# Designing a minibinder for a Granulicella mallensis protein

The target is a plasmid stabilization system protein from Granulicella mallensis.

Target sequence: MEARVPDKALCCISAYQLTPKATRDIFDIWLWIALDSVESADRVEIAILENCQMLAEMPKAGHLRIDLTKKAVLVWPASPYDKYVIVYDPRSNPLRILRVVHASRRKVWRRGI

Starting binder sequence: DQAKELFTLFSIFGDMLRYMEKTGNEGSIKEVFKELPKDPEFGKNLRENPEFAEENLDLYEEMYEKYKEKKKEKEEKNQ

A model of the two together, with the target as the first chain:
């Protein structure tokens, strides 16, 4: 009946890990949105974390980052808030999430990889 | 689980911000966390996670300092 595995079960077993920089990135995003709406900040955070879980299940989904070819780094816009881009190492296990950045700030997050 | 911990962290922080705005409370985070669980509107997440809140009290203090800093920054831009 309720045989669909709820998202809570998936949240209890994480197949990805956030780096300290990625965690700080998510907090900064949450905080900036929360100045206007805590509810909106929560929705964006949840979406980012759900996209991280999807990437752990499909690590090749993102796009190559040619500026950082020494590291196998891919990027993925976090649907439905696609201005927030997840930067991750597709060959890591658990999947390492390296940064979460605003698309308009490409110069800044390049330096943090 | 990192995702659950992050969600819990931000949920309690958001509740704290809304509680402080509602009540005008300007006390320390430690003092607010003594009263927040009693609030029927915003206390639920802290009531359900008291040990998590206690373990992360220093982090909540840091988060609140950053919140105040960003709020001041935003207000200065709007002047």
């Amino acid at each position: 009946m309720e045989a669909r595995v709820p998202d809570k079960a998936l949240c209890c077993i994480s197949a990805y890990q956030l780096t300290p920089k990625a965690t700080r990135d998510i907090f900064d995003i949450w905080l900036w949105i929360a100045l206007d709406s805590v509810e909106s900040a929560d929705r964006v955070e949840i979406a980012i974390l759900e996209n991280c879980q999807m990437l752990a299940e499909m690590p090749k989904a993102g796009h190559l980052r040619i500026d950082l070819t020494k590291k196998a780094v891919l990027v993925w816009p976090a649907s439905p808030y696609d201005k927030y881009v997840i930067v991750y190492d597709p060959r890591s296990n658990p999947l390492r999430i390296l940064r979460v950045v605003h698309a308009s700030r490409r110069k800044v997050w390049r330096r943090g990889i | 689980d990192q995702a659950k911990e992050l969600f819990t962290l931000f949920s309690i922080f958001g509740d704290m911000l809304r509680y402080m705005e509602k009540t005008g409370n300007e006390g320390s985070i430690k003092e607010v966390f003594k009263e927040l669980p009693k609030d029927p509107e915003f206390g639920k997440n802290l009531r359900e996670n008291p040990e998590f809140a206690e373990e992360n009290l220093d982090l909540y203090e840091e988060m609140y300092e950053k919140y105040k800093e960003k709020k001041k920054e935003k207000e200065e831009k709007n002047q």

All structures here are models, and every effect on binding is predicted from them rather than measured.

## Variant 1

The binder's Asp1 rests on target Cys12, its Arg18 on Val38 in helix 1, and its Tyr67 on Leu31 and Leu35 in helix 4. What follows from changing aspartate 1 to tryptophan, arginine 18 to phenylalanine and tyrosine 67 to glutamine?

The combination is predicted to weaken binding, so the starting design remains the current lead. Phe18 and Gln67 keep the old partners, but Trp1 moves to target Thr23, and binder Gln2 loses its packing and backbone hydrogen bond with target Leu18. That loss may matter, though no replacement can be singled out.

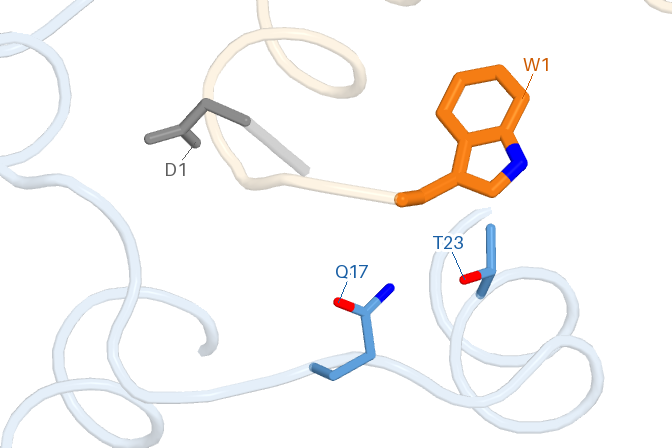
Aspartate 1 to tryptophan near target Gln17 and Thr23, with the old binder laid onto the new pose, the old side chain gray, the new one orange and target residues blue. Dashes in these pictures mark polar contacts in a single prediction; the text goes by what most predictions agree on, which may be fewer bonds.

## Variant 2

In helix 4, binder Met63 lies against target Phe27. How does changing methionine 63 to tyrosine affect binding?

Predicted binding is essentially unchanged, and the current lead stays. Tyr63 still meets Phe27, while binder Lys66 loses contact with it. The new ring may simply trade one contact for another.

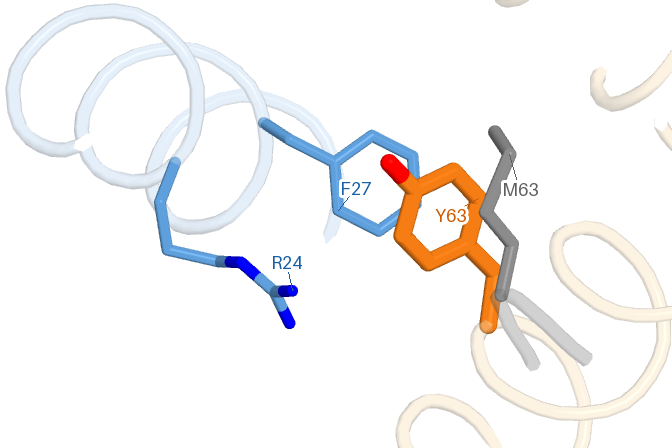
Methionine 63 to tyrosine, with target Arg24 and Phe27.

## Variant 3

Further along helix 4, binder Lys74 touches target Leu35 and forms a salt bridge with Asp36. What happens on changing lysine 74 to histidine?

This replacement is computed to be unfavorable and is dropped. His74 keeps the Leu35 contact but loses the salt bridge, probably because histidine is shorter and mostly uncharged.

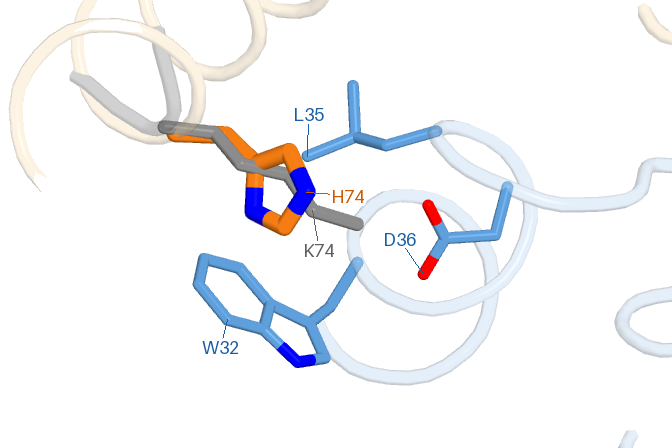
Lysine 74 to histidine, with target Trp32, Leu35 and Asp36.

## Variant 4

Binder Gln2, at the start of helix 1, packs against target Leu18 and hydrogen-bonds to its backbone, while Lys74 pairs with target Asp36. What is the effect of glutamine 2 to methionine together with lysine 74 to glutamate?

The pair is predicted to weaken binding and is not kept. Met2 contacts target Gln17 and Leu18 without the hydrogen bond. Glu74 only grazes target Trp32 and Leu35, and its negative charge cannot pair with Asp36. Either lost polar interaction could contribute.

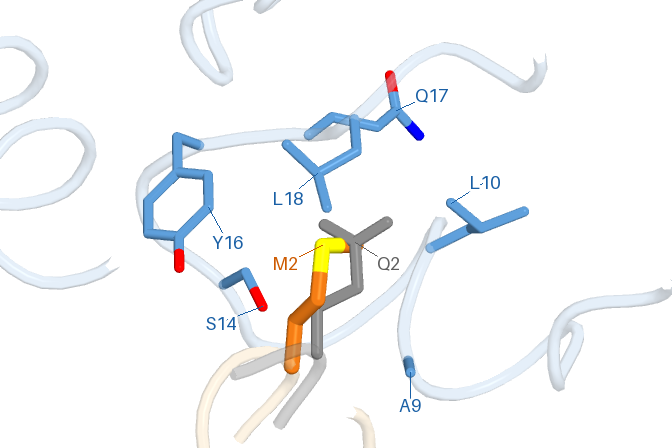
Glutamine 2 to methionine near target Tyr16, Gln17 and Leu18, with the old binder laid onto the new pose.

## Variant 5

Along binder helix 1, Ala3 brushes target Tyr16 and Leu49, Phe7 sits on Ile46, and Leu17 on Trp30. How does the design fare with alanine 3 to aspartate, phenylalanine 7 to tryptophan and leucine 17 to lysine?

The trio is computed to be highly unfavorable and is discarded. No reliable bound arrangement emerges, so new contacts cannot be read. Two charges beside hydrophobic surface and a larger ring are all plausible causes.

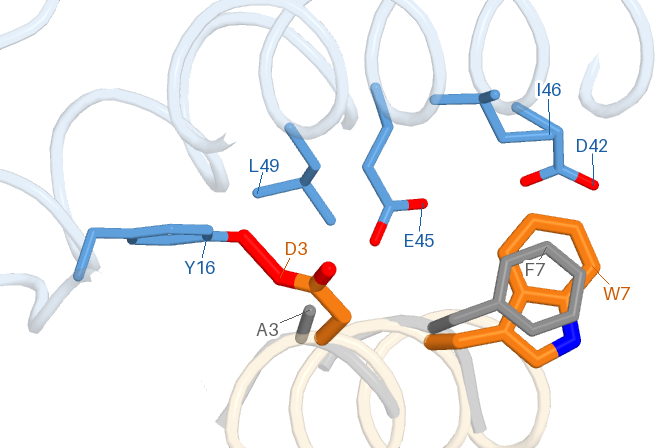
Phenylalanine 7 to tryptophan and alanine 3 to aspartate, with target Tyr16, Glu45, Ile46 and Leu49.

## Variant 6

Asp1, at the binder's loose amino terminus, touches target Cys12. What does changing aspartate 1 to glutamate do?

Although it preserves the charge, the replacement is predicted to weaken binding, and the current lead stands. Glu1 leaves Cys12 and only skims target Ile13, while binder Arg18 gains a salt bridge with target Asp42. These mixed changes do not clearly explain the result.

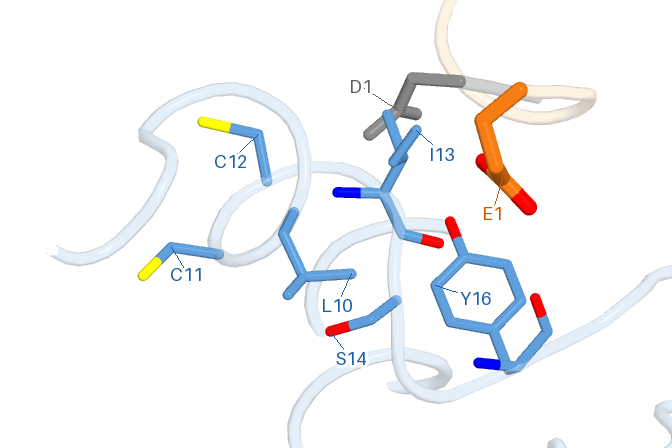
Aspartate 1 to glutamate, with target Cys12, Ile13 and Ser14.

## Variant 7

Binder Leu46, in helix 3, has no lasting contact with the target. What comes of changing leucine 46 to isoleucine?

The computed effect is about neutral, and the replacement is not adopted. The isoleucine also stays off the interface, as expected for a similar side chain. Binder Lys66 no longer sits near the like-charged target Arg24, with no evident benefit.

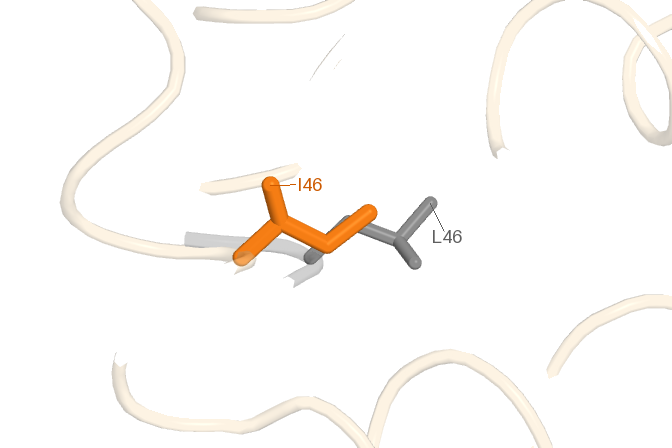
Leucine 46 to isoleucine in the binder, with no target residue close enough to draw.

## Variant 8

The binder's Asp1 touches target Cys12, Phe13 in helix 1 lies on Trp30, and Lys74 meets Leu35 and Asp36. What results from aspartate 1 to tyrosine, phenylalanine 13 to arginine and lysine 74 to alanine?

Together they are predicted to weaken binding sharply, and none is kept. The binder shifts position. Tyr1 touches target Thr23 and makes a backbone-to-backbone hydrogen bond with Leu18, while Arg13 contacts Phe27 and Trp30 and pairs with Glu45. However, binder Gln2 releases Leu18 and Ala74 makes no stable contact. The new interactions apparently fail to compensate for those lost at both ends.

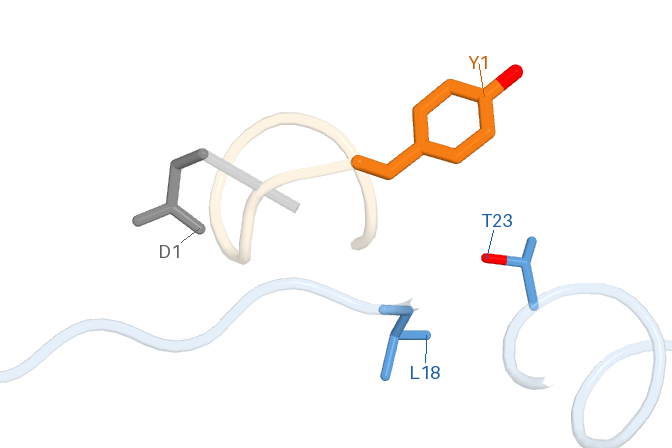
Aspartate 1 to tyrosine near target Leu18 and Thr23, with the old binder laid onto the new pose.

## Variant 9

In helix 4, binder Lys70 lies across target Leu31 and Leu35. What is the outcome of lysine 70 to alanine?

This replacement is predicted to strengthen binding, and the variant becomes the current lead. Ala70 retains both leucine contacts, and binder Lys74 gains a hydrogen bond to the backbone of target Trp32. A methyl group likely suits this hydrophobic patch better than a long charged chain, and may let the helix settle closer.

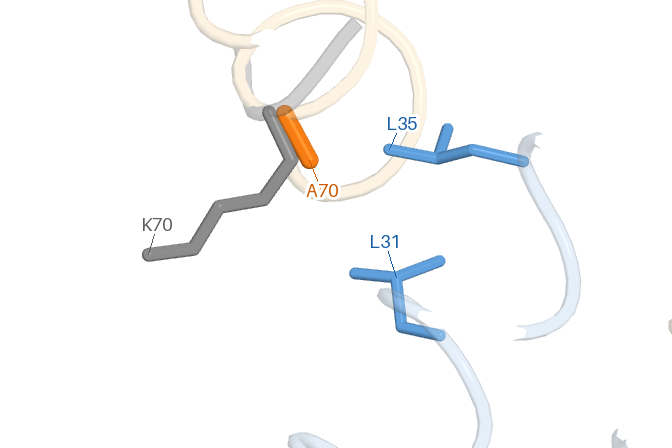
Lysine 70 to alanine, with target Leu31 and Leu35.

## Variant 10

In the current lead, binder Asp1 hydrogen-bonds to target Ser14, and Phe7 rests on Ile46. What happens with aspartate 1 to serine and phenylalanine 7 to histidine?

The pair is computed to be favorable and joins Ala70 in the current lead. Ser1 has no persistent partner, whereas His7 keeps Ile46 and adds a hydrogen bond to target Glu45. Target Phe27 gains binder Leu6 and Leu9 as neighbors and loses Met63 and Lys66. A polar ring plausibly suits a site bordered by both a hydrophobe and an acid, but the two replacements are not tested separately.

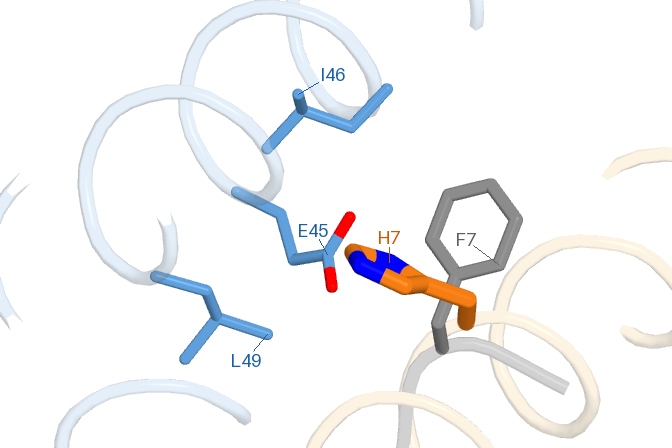
Phenylalanine 7 to histidine, with target Glu45, Ile46 and Leu49.

## Variant 11

Binder Leu9 now touches target Phe27, Gly14 in the same helix just reaches Trp30 and Val38, and Ala70 lies on Trp32. How do leucine 9 to methionine, glycine 14 to leucine and alanine 70 to glutamine change things?

Predicted binding stays about level, so the current lead is retained. Leu14 packs against Trp30 and Val38, and Gln70 touches Leu31 and Trp32 while hydrogen-bonding to the backbone of Asp28 and Trp32. Meanwhile Met9 leaves the target, and binder His7 loses its bond to Glu45. Gains and losses may cancel.

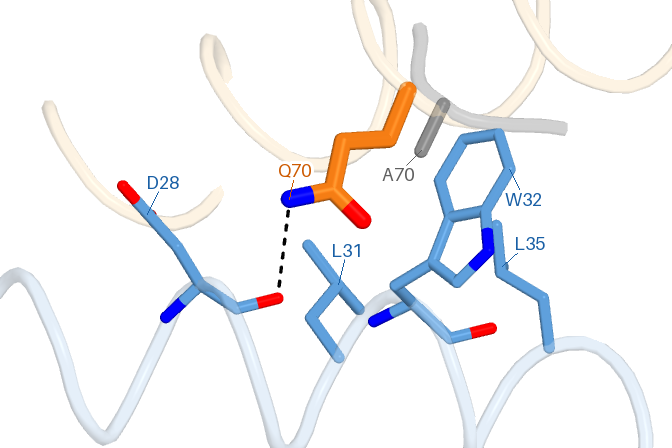
Alanine 70 to glutamine, with target Asp28, Leu31, Trp32 and Leu35.

## Variant 12

Binder Phe13 covers target Trp30 and Leu31, Arg18 touches Val38 and pairs with Glu39, and Asn25 sits in a loop without steady target contact. What follows from phenylalanine 13 to leucine, arginine 18 to lysine and asparagine 25 to phenylalanine?

The set is predicted to strengthen binding, and all three enter the current lead. Leu13 touches only Trp30, Lys18 preserves both of arginine's interactions, and Phe25 stays off the target. Binder Met63 regains target Phe27, perhaps because the smaller leucine leaves room. The contacts do not reveal which replacement is responsible.

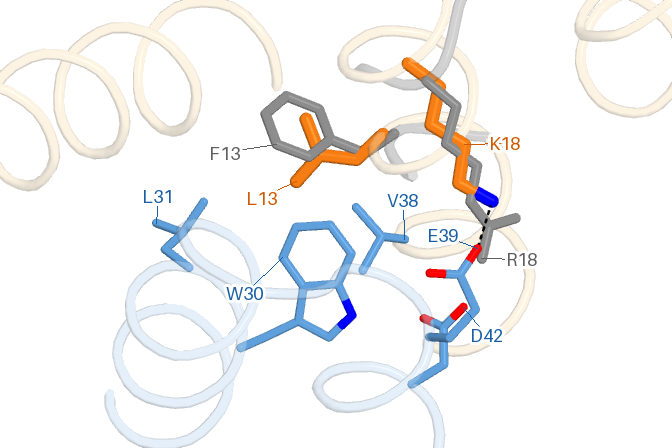
Arginine 18 to lysine and phenylalanine 13 to leucine, with target Trp30, Leu31, Val38 and Glu39.

## Variant 13

Binder Ala3 lightly touches target Tyr16 and Leu49, Gly14 skims Trp30 and Val38, and Met63 packs against Phe27 and Leu31. What is the effect of alanine 3 to isoleucine, glycine 14 to valine and methionine 63 to serine?

Computed to be strongly unfavorable, this variant is set aside. The model cannot place it with confidence. The two branched side chains might crowd helix 1, or serine might leave hydrophobic surface uncovered, but neither idea is tested alone.

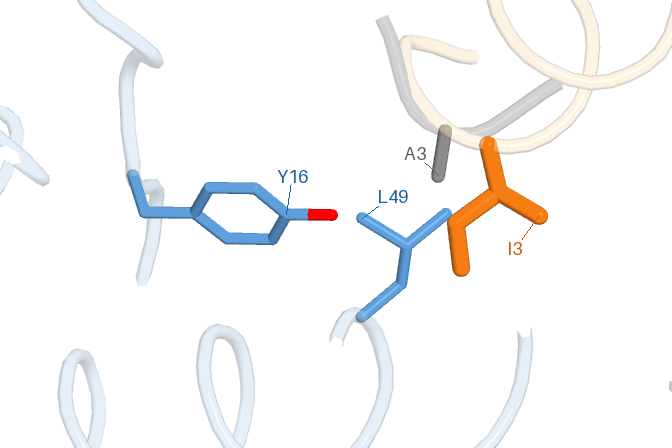
Alanine 3 to isoleucine, with target Tyr16 and Leu49.

## Variant 14

In the middle of helix 1, binder Phe10 contacts target Ile26, Phe27, Trp30 and Glu45. How does changing phenylalanine 10 to tyrosine turn out?

The added hydroxyl is predicted to weaken binding, so Phe10 stays. Tyr10 keeps those partners and hydrogen-bonds to the backbone of Phe27. Yet binder Leu6, Leu9 and Leu59 all lose Phe27, although Lys66 gains it. Accommodating the hydroxyl probably disturbs packing worth more than the new bond.

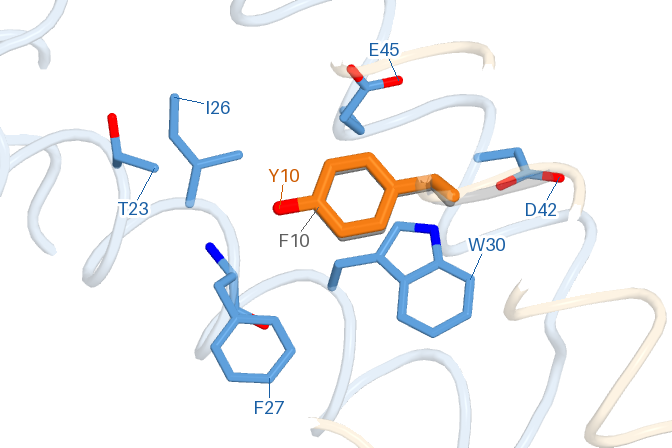
Phenylalanine 10 to tyrosine, with target Ile26, Phe27, Trp30 and Glu45.

## Variant 15

Binder Leu6 in helix 1 touches target Phe27 and Leu49, Leu13 touches Trp30, and Leu59 in helix 4 touches Phe27. What comes of leucine 6 to alanine, leucine 13 to methionine and leucine 59 to glutamine?

These replacements are predicted to weaken binding greatly and are not carried forward. Met13 still meets Trp30, but Ala6 merely brushes target Leu18 and Thr23, and Gln59 loses contact. Binder Leu9 also leaves Phe27, and Gln2 lets go of Leu18. Stripping the hydrophobic cover from Phe27 is a likely contributor.

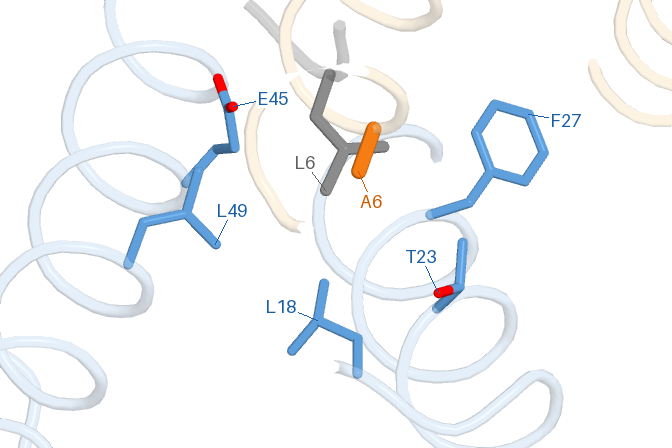
Leucine 6 to alanine, with target Leu18, Thr23, Phe27 and Leu49.

## Variant 16

Binder Leu6 lies against target Phe27 and Leu49, one helical turn from Phe10, which meets Ile26, Phe27, Trp30 and Glu45. What happens with leucine 6 to glutamate and phenylalanine 10 to tryptophan?

The pair is computed to be very unfavorable, leaving the current lead in place. No dependable bound structure is obtained. Glutamate would put a charge against hydrophobic residues, and tryptophan may be too large for a site that also disfavors tyrosine. Either could account for the result.

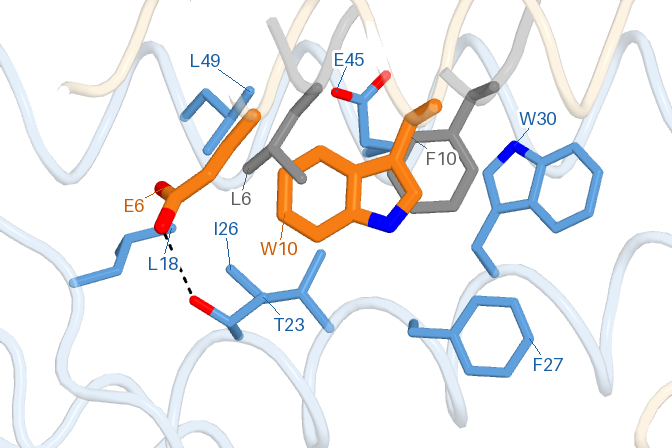
Phenylalanine 10 to tryptophan and leucine 6 to glutamate, with target Ile26, Phe27, Trp30, Glu45 and Leu49.

## What the predictions favor

The best design is variant 12, which has a confidently modelled interface and is predicted to bind far more strongly than the start. It carries the new residues Ser1, His7, Leu13, Lys18, Phe25 and Ala70.

Final binder sequence: SQAKELHTLFSILGDMLKYMEKTGFEGSIKEVFKELPKDPEFGKNLRENPEFAEENLDLYEEMYEKYKEAKKEKEEKNQ

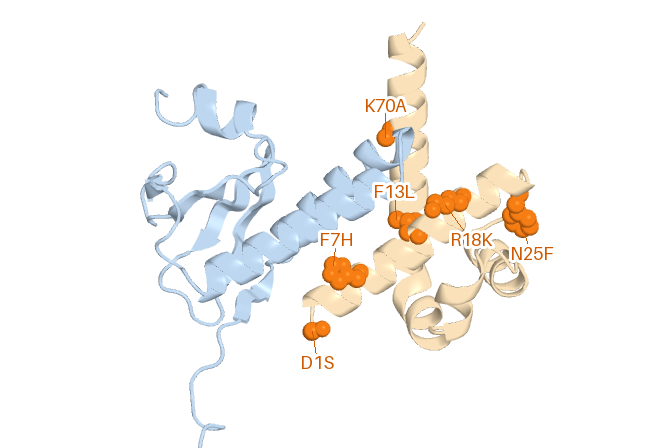
The final complex, with the target pale blue, the binder pale orange and side chains that differ from the start as orange spheres.

At the center, the predictions favor hydrophobic cover for target Phe27 and Trp30. Binder Phe10 touches both, with Leu6, Leu9, Leu59 and Met63 around Phe27, and Leu13 and Leu17 on Trp30. Along helix 4, alanine is preferred to lysine at position 70, where it joins Tyr67 and Lys71 against target Leu35.

Around this core, the favored design supplies polar partners. Binder Gln2 hydrogen-bonds to the backbone of target Leu18 and His7 to Glu45, while Lys18, Lys66 and Lys74 pair with target Glu39, Asp28 and Asp36, respectively.

The predictions argue against enlarging Phe10, removing the positive charge at position 74 or lengthening residue 1. With less certainty, because those replacements come in groups, they also disfavor shrinking Leu6 and adding charges at binder positions 3, 6 or 17. An extra hydrogen bond or salt bridge offers no assured gain when existing contacts are lost to make it.